The starting design is a 126-residue nanobody against an acyl carrier protein from Thermotogota. All structures and binding effects here are computed rather than measured, and may be mistaken.

Target sequence: MRDLEIYEIVKGIIVKRMGVSASTVLPQSSLTEDIGADSLELVDLMMDLEEILGIRIENSELSDVETVRDVVNLIESKRRVSV

Starting nanobody: QVQLVESGGGLVQPGGSLRLSCAASGSIGRLLLSGWYRQAPGKQRELVAHISSSGSTYYADSVKGRFTISRDNAKNTVYLQMNSLKPEDTAVYYCNEVYLVVDPDDPDRAIVEVSWGQGTQVTVSS

Computed backbone of the complex, before any changes:
């Protein structure tokens, strides 16, 4: 993760949506097993991220996302994709 | 309580330039990101540019090389310098700011809040 602001945005949205303590949201935290998001909550989190960051996340990309770090990496890849 | 006020929009000919300003009054937390979005008639609002609190920038492909985002921290103002304007840049331009807000009743809880401006019209027409 190179952009600490992106990590903080992802973490803040998770805390807001899931009502979990900020201390439990670590880069290695599993969205489902550690944070406890179900499939609908994951879609809602991604929609919030799309709106705030102005990116598009396809449902097929979510299958490869397990941890908070995976979310941040996906976002960073979309912001850096080009020549 | 934070209010964002955009200014600097107007009518300009193709190839012209405009500078938009977004002045923030107040703050609700620690600023993480400031951004410019635009919405043309009949289209969805789209990201134009972001600037992080550390100064990192991002631009939509459609504006790279023509638009520049910057921030004057002393004035709490974010700017969008728009050069080489085209008719397809015609839209209402909105600024936003993303804050990290600590809950005073639960200091272990910090959440993200977004504040939006009212918009300013940019029209590029001959």
């Amino acid at each position: 993760m190179r952009d600490l602001e992106i990590y903080e945005i992802v973490k803040g949205i998770i805390v807001k949506r899931m009502g979990v303590s900020a201390s439990t949201v670590l880069p290695q935290s599993s969205l489902t097993e550690d944070i406890g998001a179900d499939s609908l909550e994951l879609v809602d989190l991604m929609m919030d991220l799309e709106e705030i960051l102005g990116i598009r996340i396809e449902n097929s990309e979510l299958s490869d996302v397990e941890t908070v770090r995976d979310v941040v990496n996906l976002i960073e890849s979309k912001r850096r994709v080009s020549v | 309580q934070v209010q964002l006020v955009e200014s600097g929009g107007g009518l300009v000919q193709p190839g012209g330039s405009l500078r938009l300003s977004c002045a923030a009054s107040g703050s609700i937390g620690r600023l993480l990101l400031s951004g410019w979005y635009r919405q043309a008639p009949g289209k969805q609002r789209e990201l134009v540019a972001h600037i992080s609190s550390s100064g990192s920038t991002y631009y939509a492909d459609s504006v790279k090389g023509r638009f520049t985002i910057s921030r004057d921290n002393a004035k709490n103002t974010v700017y969008l310098q728009m050069n080489s304007l085209k008719p397809e840049d015609t839209a209402v331009y909105y600024c936003n700011e993303v804050y990290l807000v600590v809950d005073p009743d639960d200091p272990d809880r910090a959440i993200v809040e977004v504040s939006w401006g009212q918009g300013t019209q940019v029209t590029v027409s001959s």

Numbering runs sequentially along each chain, not by an antibody scheme. The binder's L32, L33, V98, V112 and V114 cover a hydrophobic patch around target I9, I13 and I52. In CDR1, R30 forms a salt bridge with target E8, while CDR2 hydrogen-bonds to target E5 and R79. CDR3 also reaches target V15, K16, S21 and A22, and framework residues Y37 and L47 lie against target G54.

## Design 1: L32F/L100W

In CDR1, L32 rests on target E8 and I9, while L100 in CDR3 only grazes target E8. Making both aromatic is expected to hurt. No reliable pose emerges, perhaps because one or both rings crowd the helix, and the starting design stays.

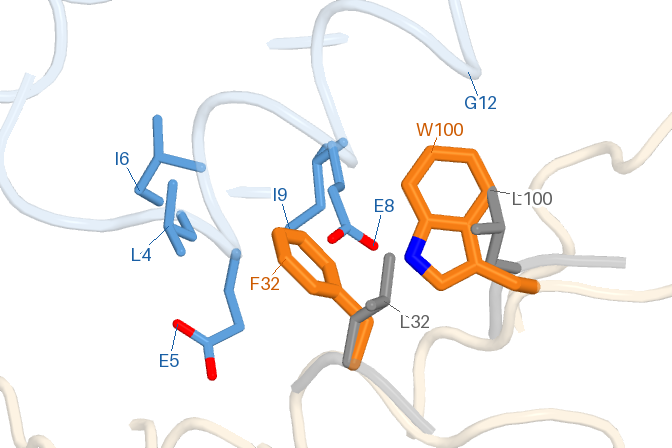
L32F/L100W overlaid on the earlier pose near target E5, E8 and I9, with old side chains gray, new ones orange and target residues blue. Throughout, dashed lines are the polar contacts of just the one model drawn; the text counts only contacts that most of the models share.

## Design 2: L33F/S53Q/S54N

L33 contacts target I9, and the CDR2 serines S53 and S54 hydrogen-bond to target E5. The three edits are predicted to weaken binding and are dropped. The binder's placement becomes uncertain. All three side chains grow, so crowding is plausible, but no single edit can be blamed.

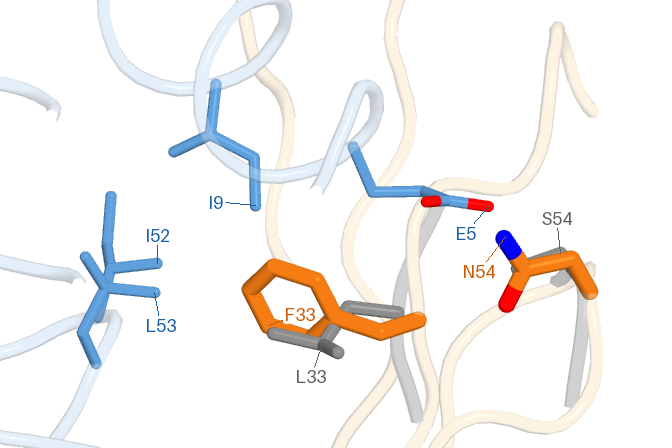
L33F and S54N overlaid on the earlier pose near target E5, I9 and L53.

## Design 3: I111H

I111 in CDR3 leans on target K16. Histidine here is expected to enhance affinity, and this becomes the best design so far. H111 touches both target V15 and K16, and its polar ring may suit this partly exposed edge. Elsewhere, binder Y37 and R45 engage target E51 and V98 loses its packing, so some of the benefit may be indirect.

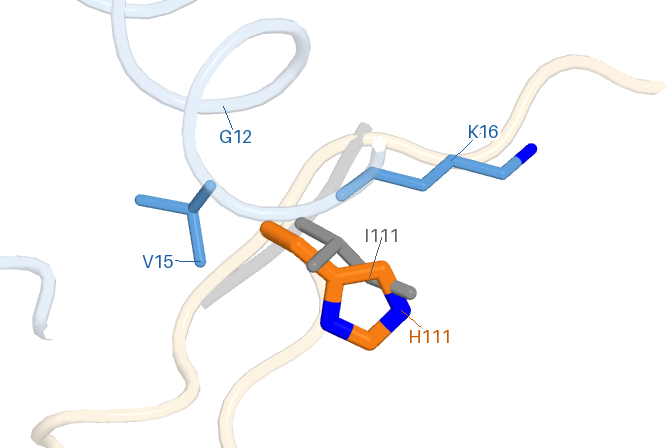
I111H beside target G12, V15 and K16.

## Design 4: R30T/L31S/H111I

R30 pairs with target E8, L31 has no lasting contact, and H111 lies on target V15 and K16. This combination is inferior by the score and is set aside. T30 loses the salt bridge, S31 stays unengaged, and I111 touches the same two residues as histidine. The lost charge pair or the reversal of the previous edit could each contribute.

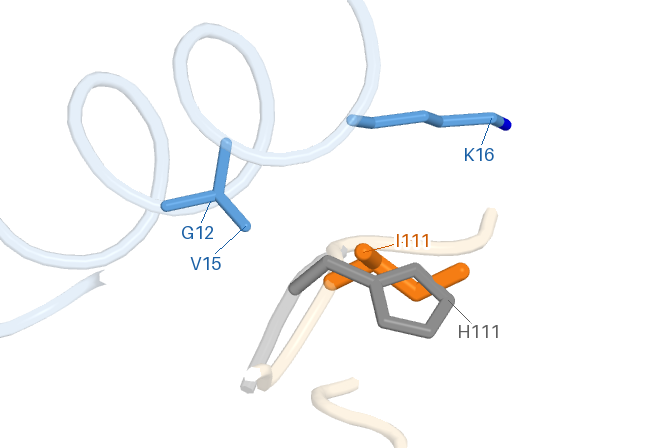
H111I beside target G12, V15 and K16.

## Design 5: V112Q

V112 in CDR3 sits against target I9, G12 and I13, with a backbone hydrogen bond to G12. Glutamine is predicted to weaken binding sharply and is not kept. The model finds no convincing arrangement. Glycine lets the binder approach this helix closely, which probably leaves little room for a long side chain.

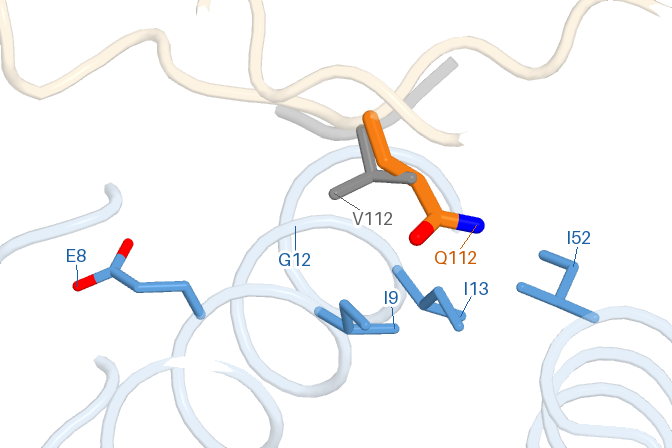
V112Q among target I9, G12, I13 and I52.

## Design 6: S53L/V112N

Binder S53 now only brushes target E5, while V112 holds its place on target I9, G12 and I13. The pair is far superior by the score and gives the new best design so far, which also retains H111.

The pose shifts. Binder L53 packs on target E5, and N112 hydrogen-bonds to the backbone of target I9 while touching target I52. Binder H50 gains a bond to the backbone of target L53, and the links to target E51 disappear. Asparagine is one carbon shorter than glutamine and may place its amide where the longer residue cannot, though the two edits share the credit.

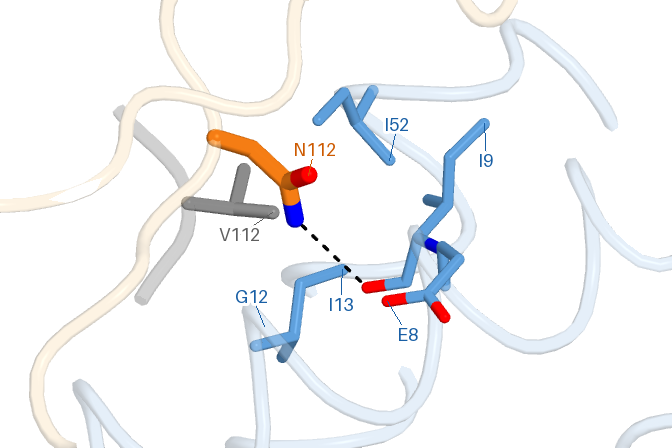
V112N among target I9, G12, I13 and I52.

## Design 7: S52V/S54L/S56G

These CDR2 serines all hydrogen-bond to target D3, with S54 also bonding to target E5 and S56 to target R79. Replacing them is expected to reduce affinity greatly, so they stay. V52 and L54 pack on target E5, and L54 keeps its backbone bond, but G56 hardly reaches target R79. Nonpolar contact seems a poor substitute for hydroxyls facing charged residues.

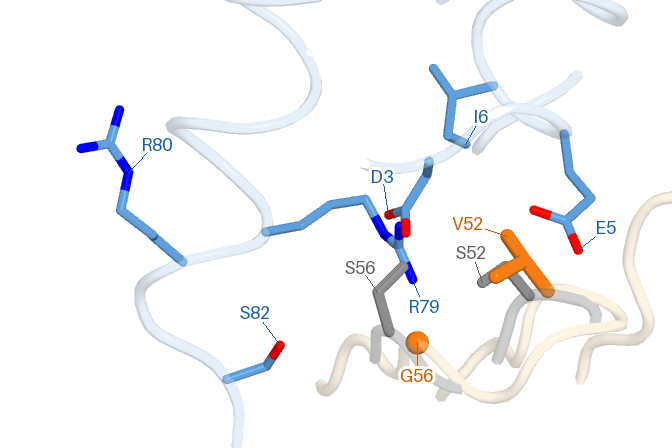
S52V and S56G near target D3, E5 and R79.

## Design 8: R109K

R109 in CDR3 has no persistent target contact in the current pose. With lysine, predicted binding is essentially unchanged, and arginine is retained. K109 is equally unengaged, as might be expected for a like-charged swap away from the contact surface.

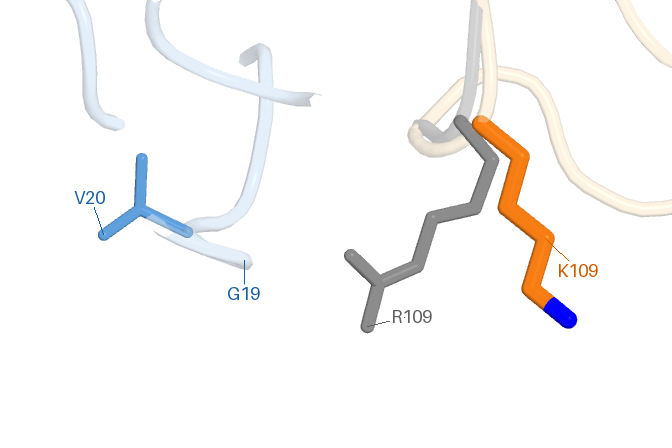
R109K near target G19 and V20.

## Design 9: N112Y

N112 bonds to the backbone of target I9 and touches target I52. Tyrosine is expected to hurt badly and is discarded. No dependable pose results. As with glutamine, the side chain is probably too large for a site that accommodates valine or asparagine.

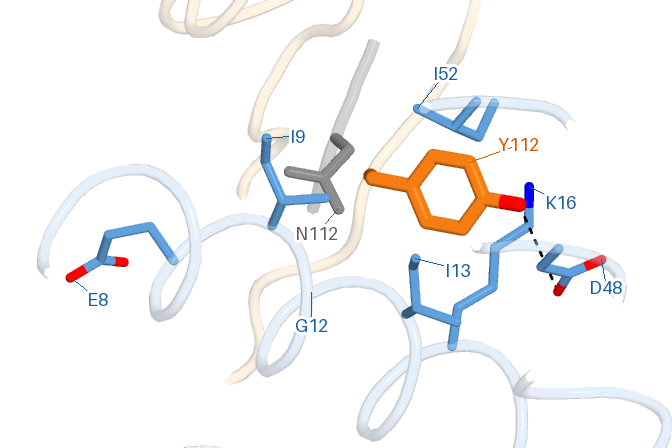
N112Y among target I9, G12, I13 and I52.

## Design 10: S52T/D108Y

S52 bonds to target D3 and touches target E5, while D108 in CDR3 hydrogen-bonds along target S21, A22 and S23. The result is inferior by the score and is not carried forward. T52 keeps only its packing on target E5, and Y108 only the backbone bond to target A22. Lost hydrogen bonds at either site could account for the decline.

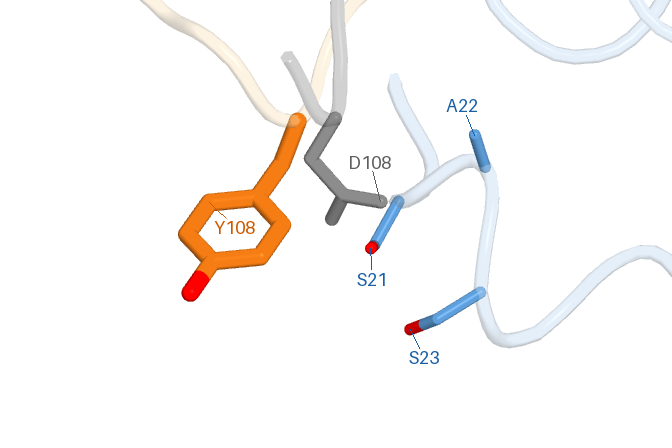
D108Y beside target S21, A22 and S23.

## Design 11: S54D

Binder S54 hydrogen-bonds to target D3 and E5. A large drop in affinity is predicted for aspartate, so serine remains. The complex has no well-defined pose. The likely cause is that a hydrogen-bond donor gives way to a negative charge facing two carboxylates.

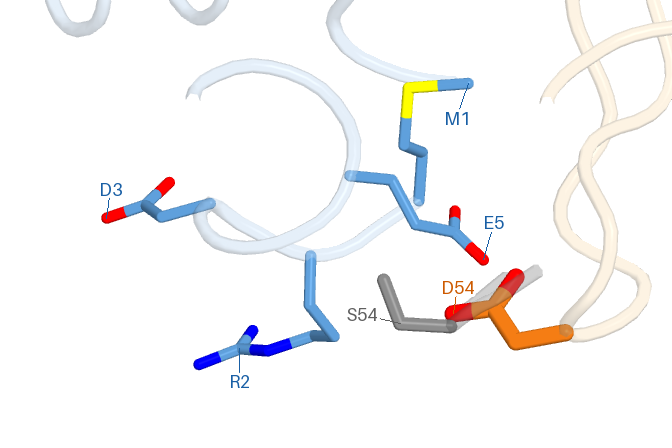
S54D near target D3 and E5.

## Design 12: L33R

L33 in CDR1 packs against target I9. Arginine is far inferior by the score and is dropped. The binder cannot be placed with confidence, probably because a long, charged side chain is costly to bury on this hydrophobic patch.

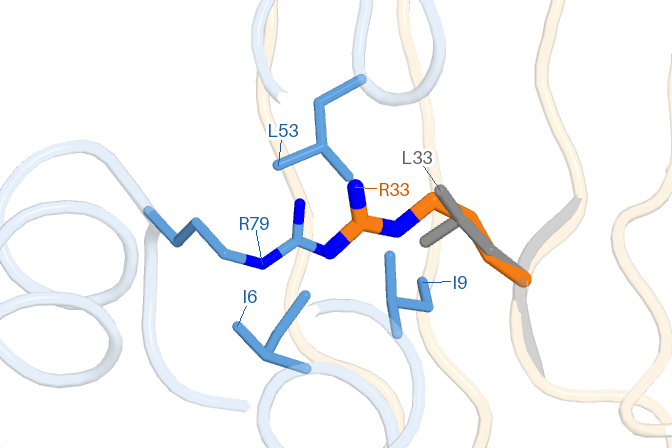
L33R overlaid on the earlier pose near target I9, L53 and R79.

## Design 13: R30Y

R30 no longer holds any steady contact with the target. Tyrosine here is predicted to weaken binding severely and is not adopted. No trustworthy pose is found, and the contacts do not explain why.

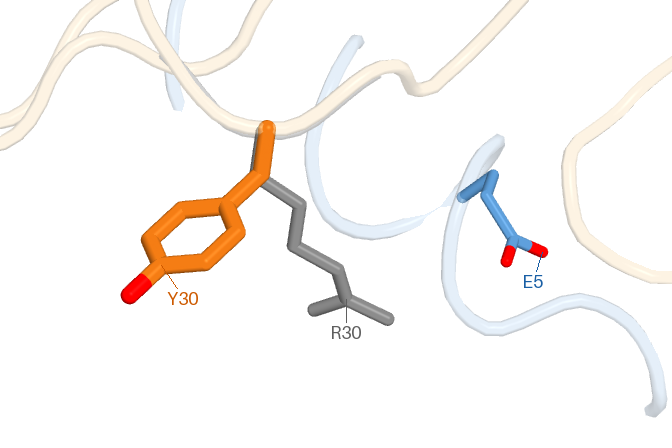
R30Y overlaid on the earlier pose near target E5.

## Design 14: S52W/D108V/N112Y

S52 bonds to target D3, D108 to the target's S21–S23 stretch, and N112 to the backbone of target I9. Together the edits are expected to hurt greatly, and none is kept. The pose is unresolved. N112Y did comparable damage alone, so little can be learned about the other two.

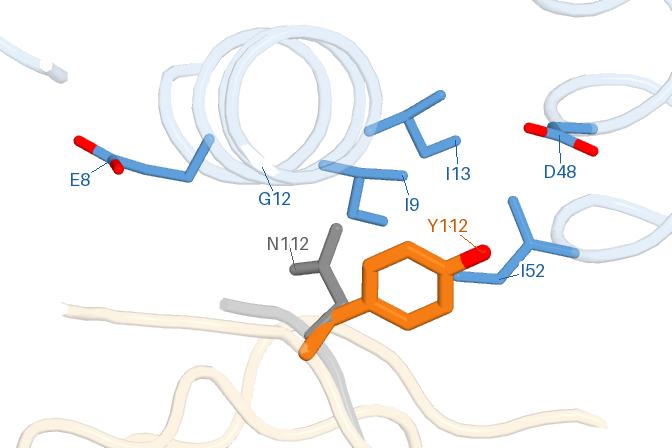
N112Y overlaid on the earlier pose near target I9, G12 and I52.

## Design 15: G55S/Y59E/V98A

In CDR2, G55 skims target S82 and Y59 skims target R80, while V98 in CDR3 packs on target I9 and I52. Affinity is expected to fall steeply, and the set is discarded. No clear binding mode remains. Alanine may leave a gap over the hydrophobic patch, though the other edits could also be responsible.

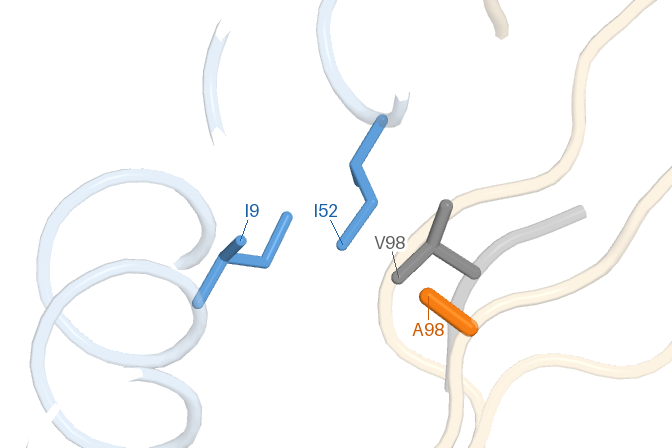
V98A beside target I9 and I52.

## Design 16: S52K/S54Y/R109L

Binder S52 and S54 engage target D3 and E5, and R109 makes no stable contact. This design is far inferior by the score and goes no further. Its pose is unreliable. Lysine might seem a match for an acidic site, but it and tyrosine may be too bulky to fit where the serines sit.

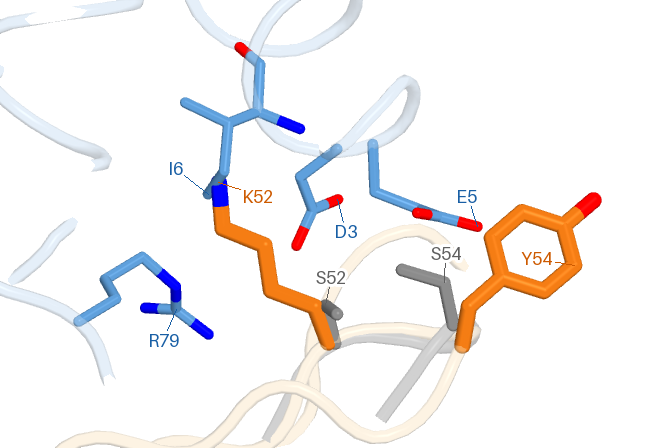
S52K and S54Y overlaid on the earlier pose near target D3, E5 and R79.

## Design 17: Y58N/R109N

Y58 in CDR2 spreads over target I55, K78 and R79, while R109 remains unengaged. The two asparagines are predicted to weaken binding substantially and are not retained. No firm pose is obtained. Losing the tyrosine ring's broad contact is the likelier cause, though it is not tested alone.

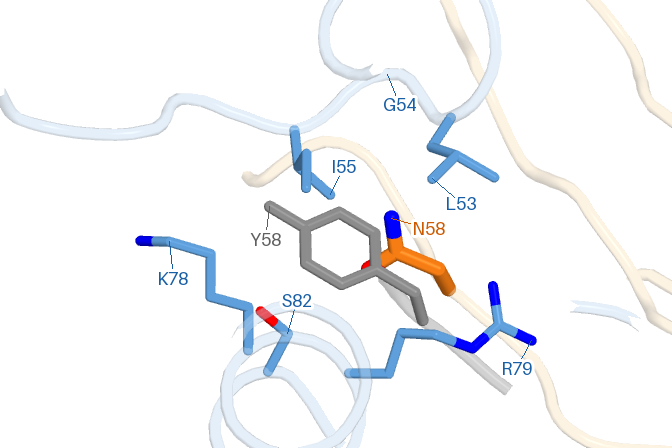
Y58N near target I55, K78 and R79.

## Design 18: R30S/Y59D/L100S

R30 has no lasting contact, Y59 just reaches target R80, and L100 grazes target E8. These edits are expected to help, and all are carried forward. D59 forms a salt bridge with target R80, while S30 stays unengaged and S100 remains marginal. The charge pair is the most evident explanation, but it is not isolated, and the acidic Y59E did not rescue design 15.

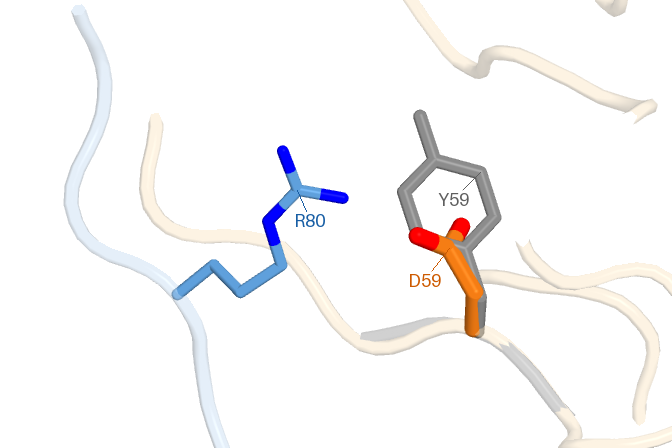
Y59D beside target R80.

## The resulting design

Design 18 is the best overall. It carries R30S/S53L/Y59D/L100S/I111H/V112N, has a confidently modelled interface, and is predicted to bind far more strongly than the start.

Final nanobody: QVQLVESGGGLVQPGGSLRLSCAASGSIGSLLLSGWYRQAPGKQRELVAHISLSGSTYDADSVKGRFTISRDNAKNTVYLQMNSLKPEDTAVYYCNEVYSVVDPDDPDRAHNEVSWGQGTQVTVSS

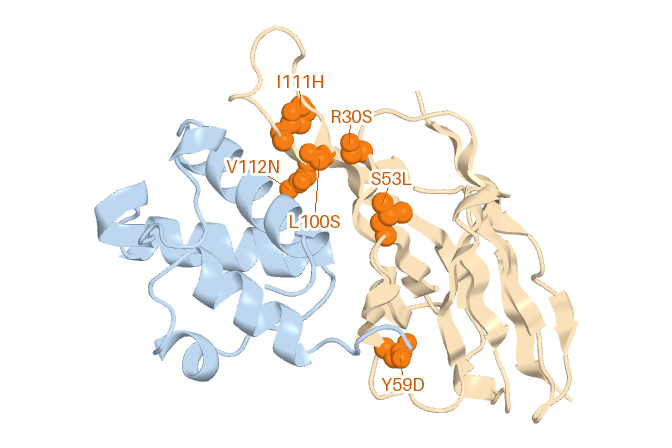
The final complex, with the target pale blue, the binder pale orange and side chains that differ from the start as orange spheres.

## What this target wants

The predictions favor compact hydrophobic side chains over target I9 and I52, supplied by binder L32, L33, V98 and V114. Beside target G12, position 112 does best as an asparagine that bonds to the helix backbone, introduced together with leucine at binder position 53.

Around this core, they favor small hydrogen-bond donors at binder positions 52, 54 and 56, facing target D3, E5 and R79. Binder H50 adds bonds to target L53 and R79, Y58 lays its ring on target I55 and K78, and Y37 and L47 cover target G54. Aspartates suit the edges, with D59 pairing with target R80 and D108 bonding along target S21–S23. H111 is expected to help when introduced, although it is not among the final contacts.

The clearest things to avoid, by these predictions, are glutamine or tyrosine at binder position 112, arginine at 33, aspartate at 54 and, for unclear reasons, tyrosine at 30. Designs that put bulky or nonpolar side chains in place of the serines at 52 and 54 also fare poorly, though always in combination with other edits.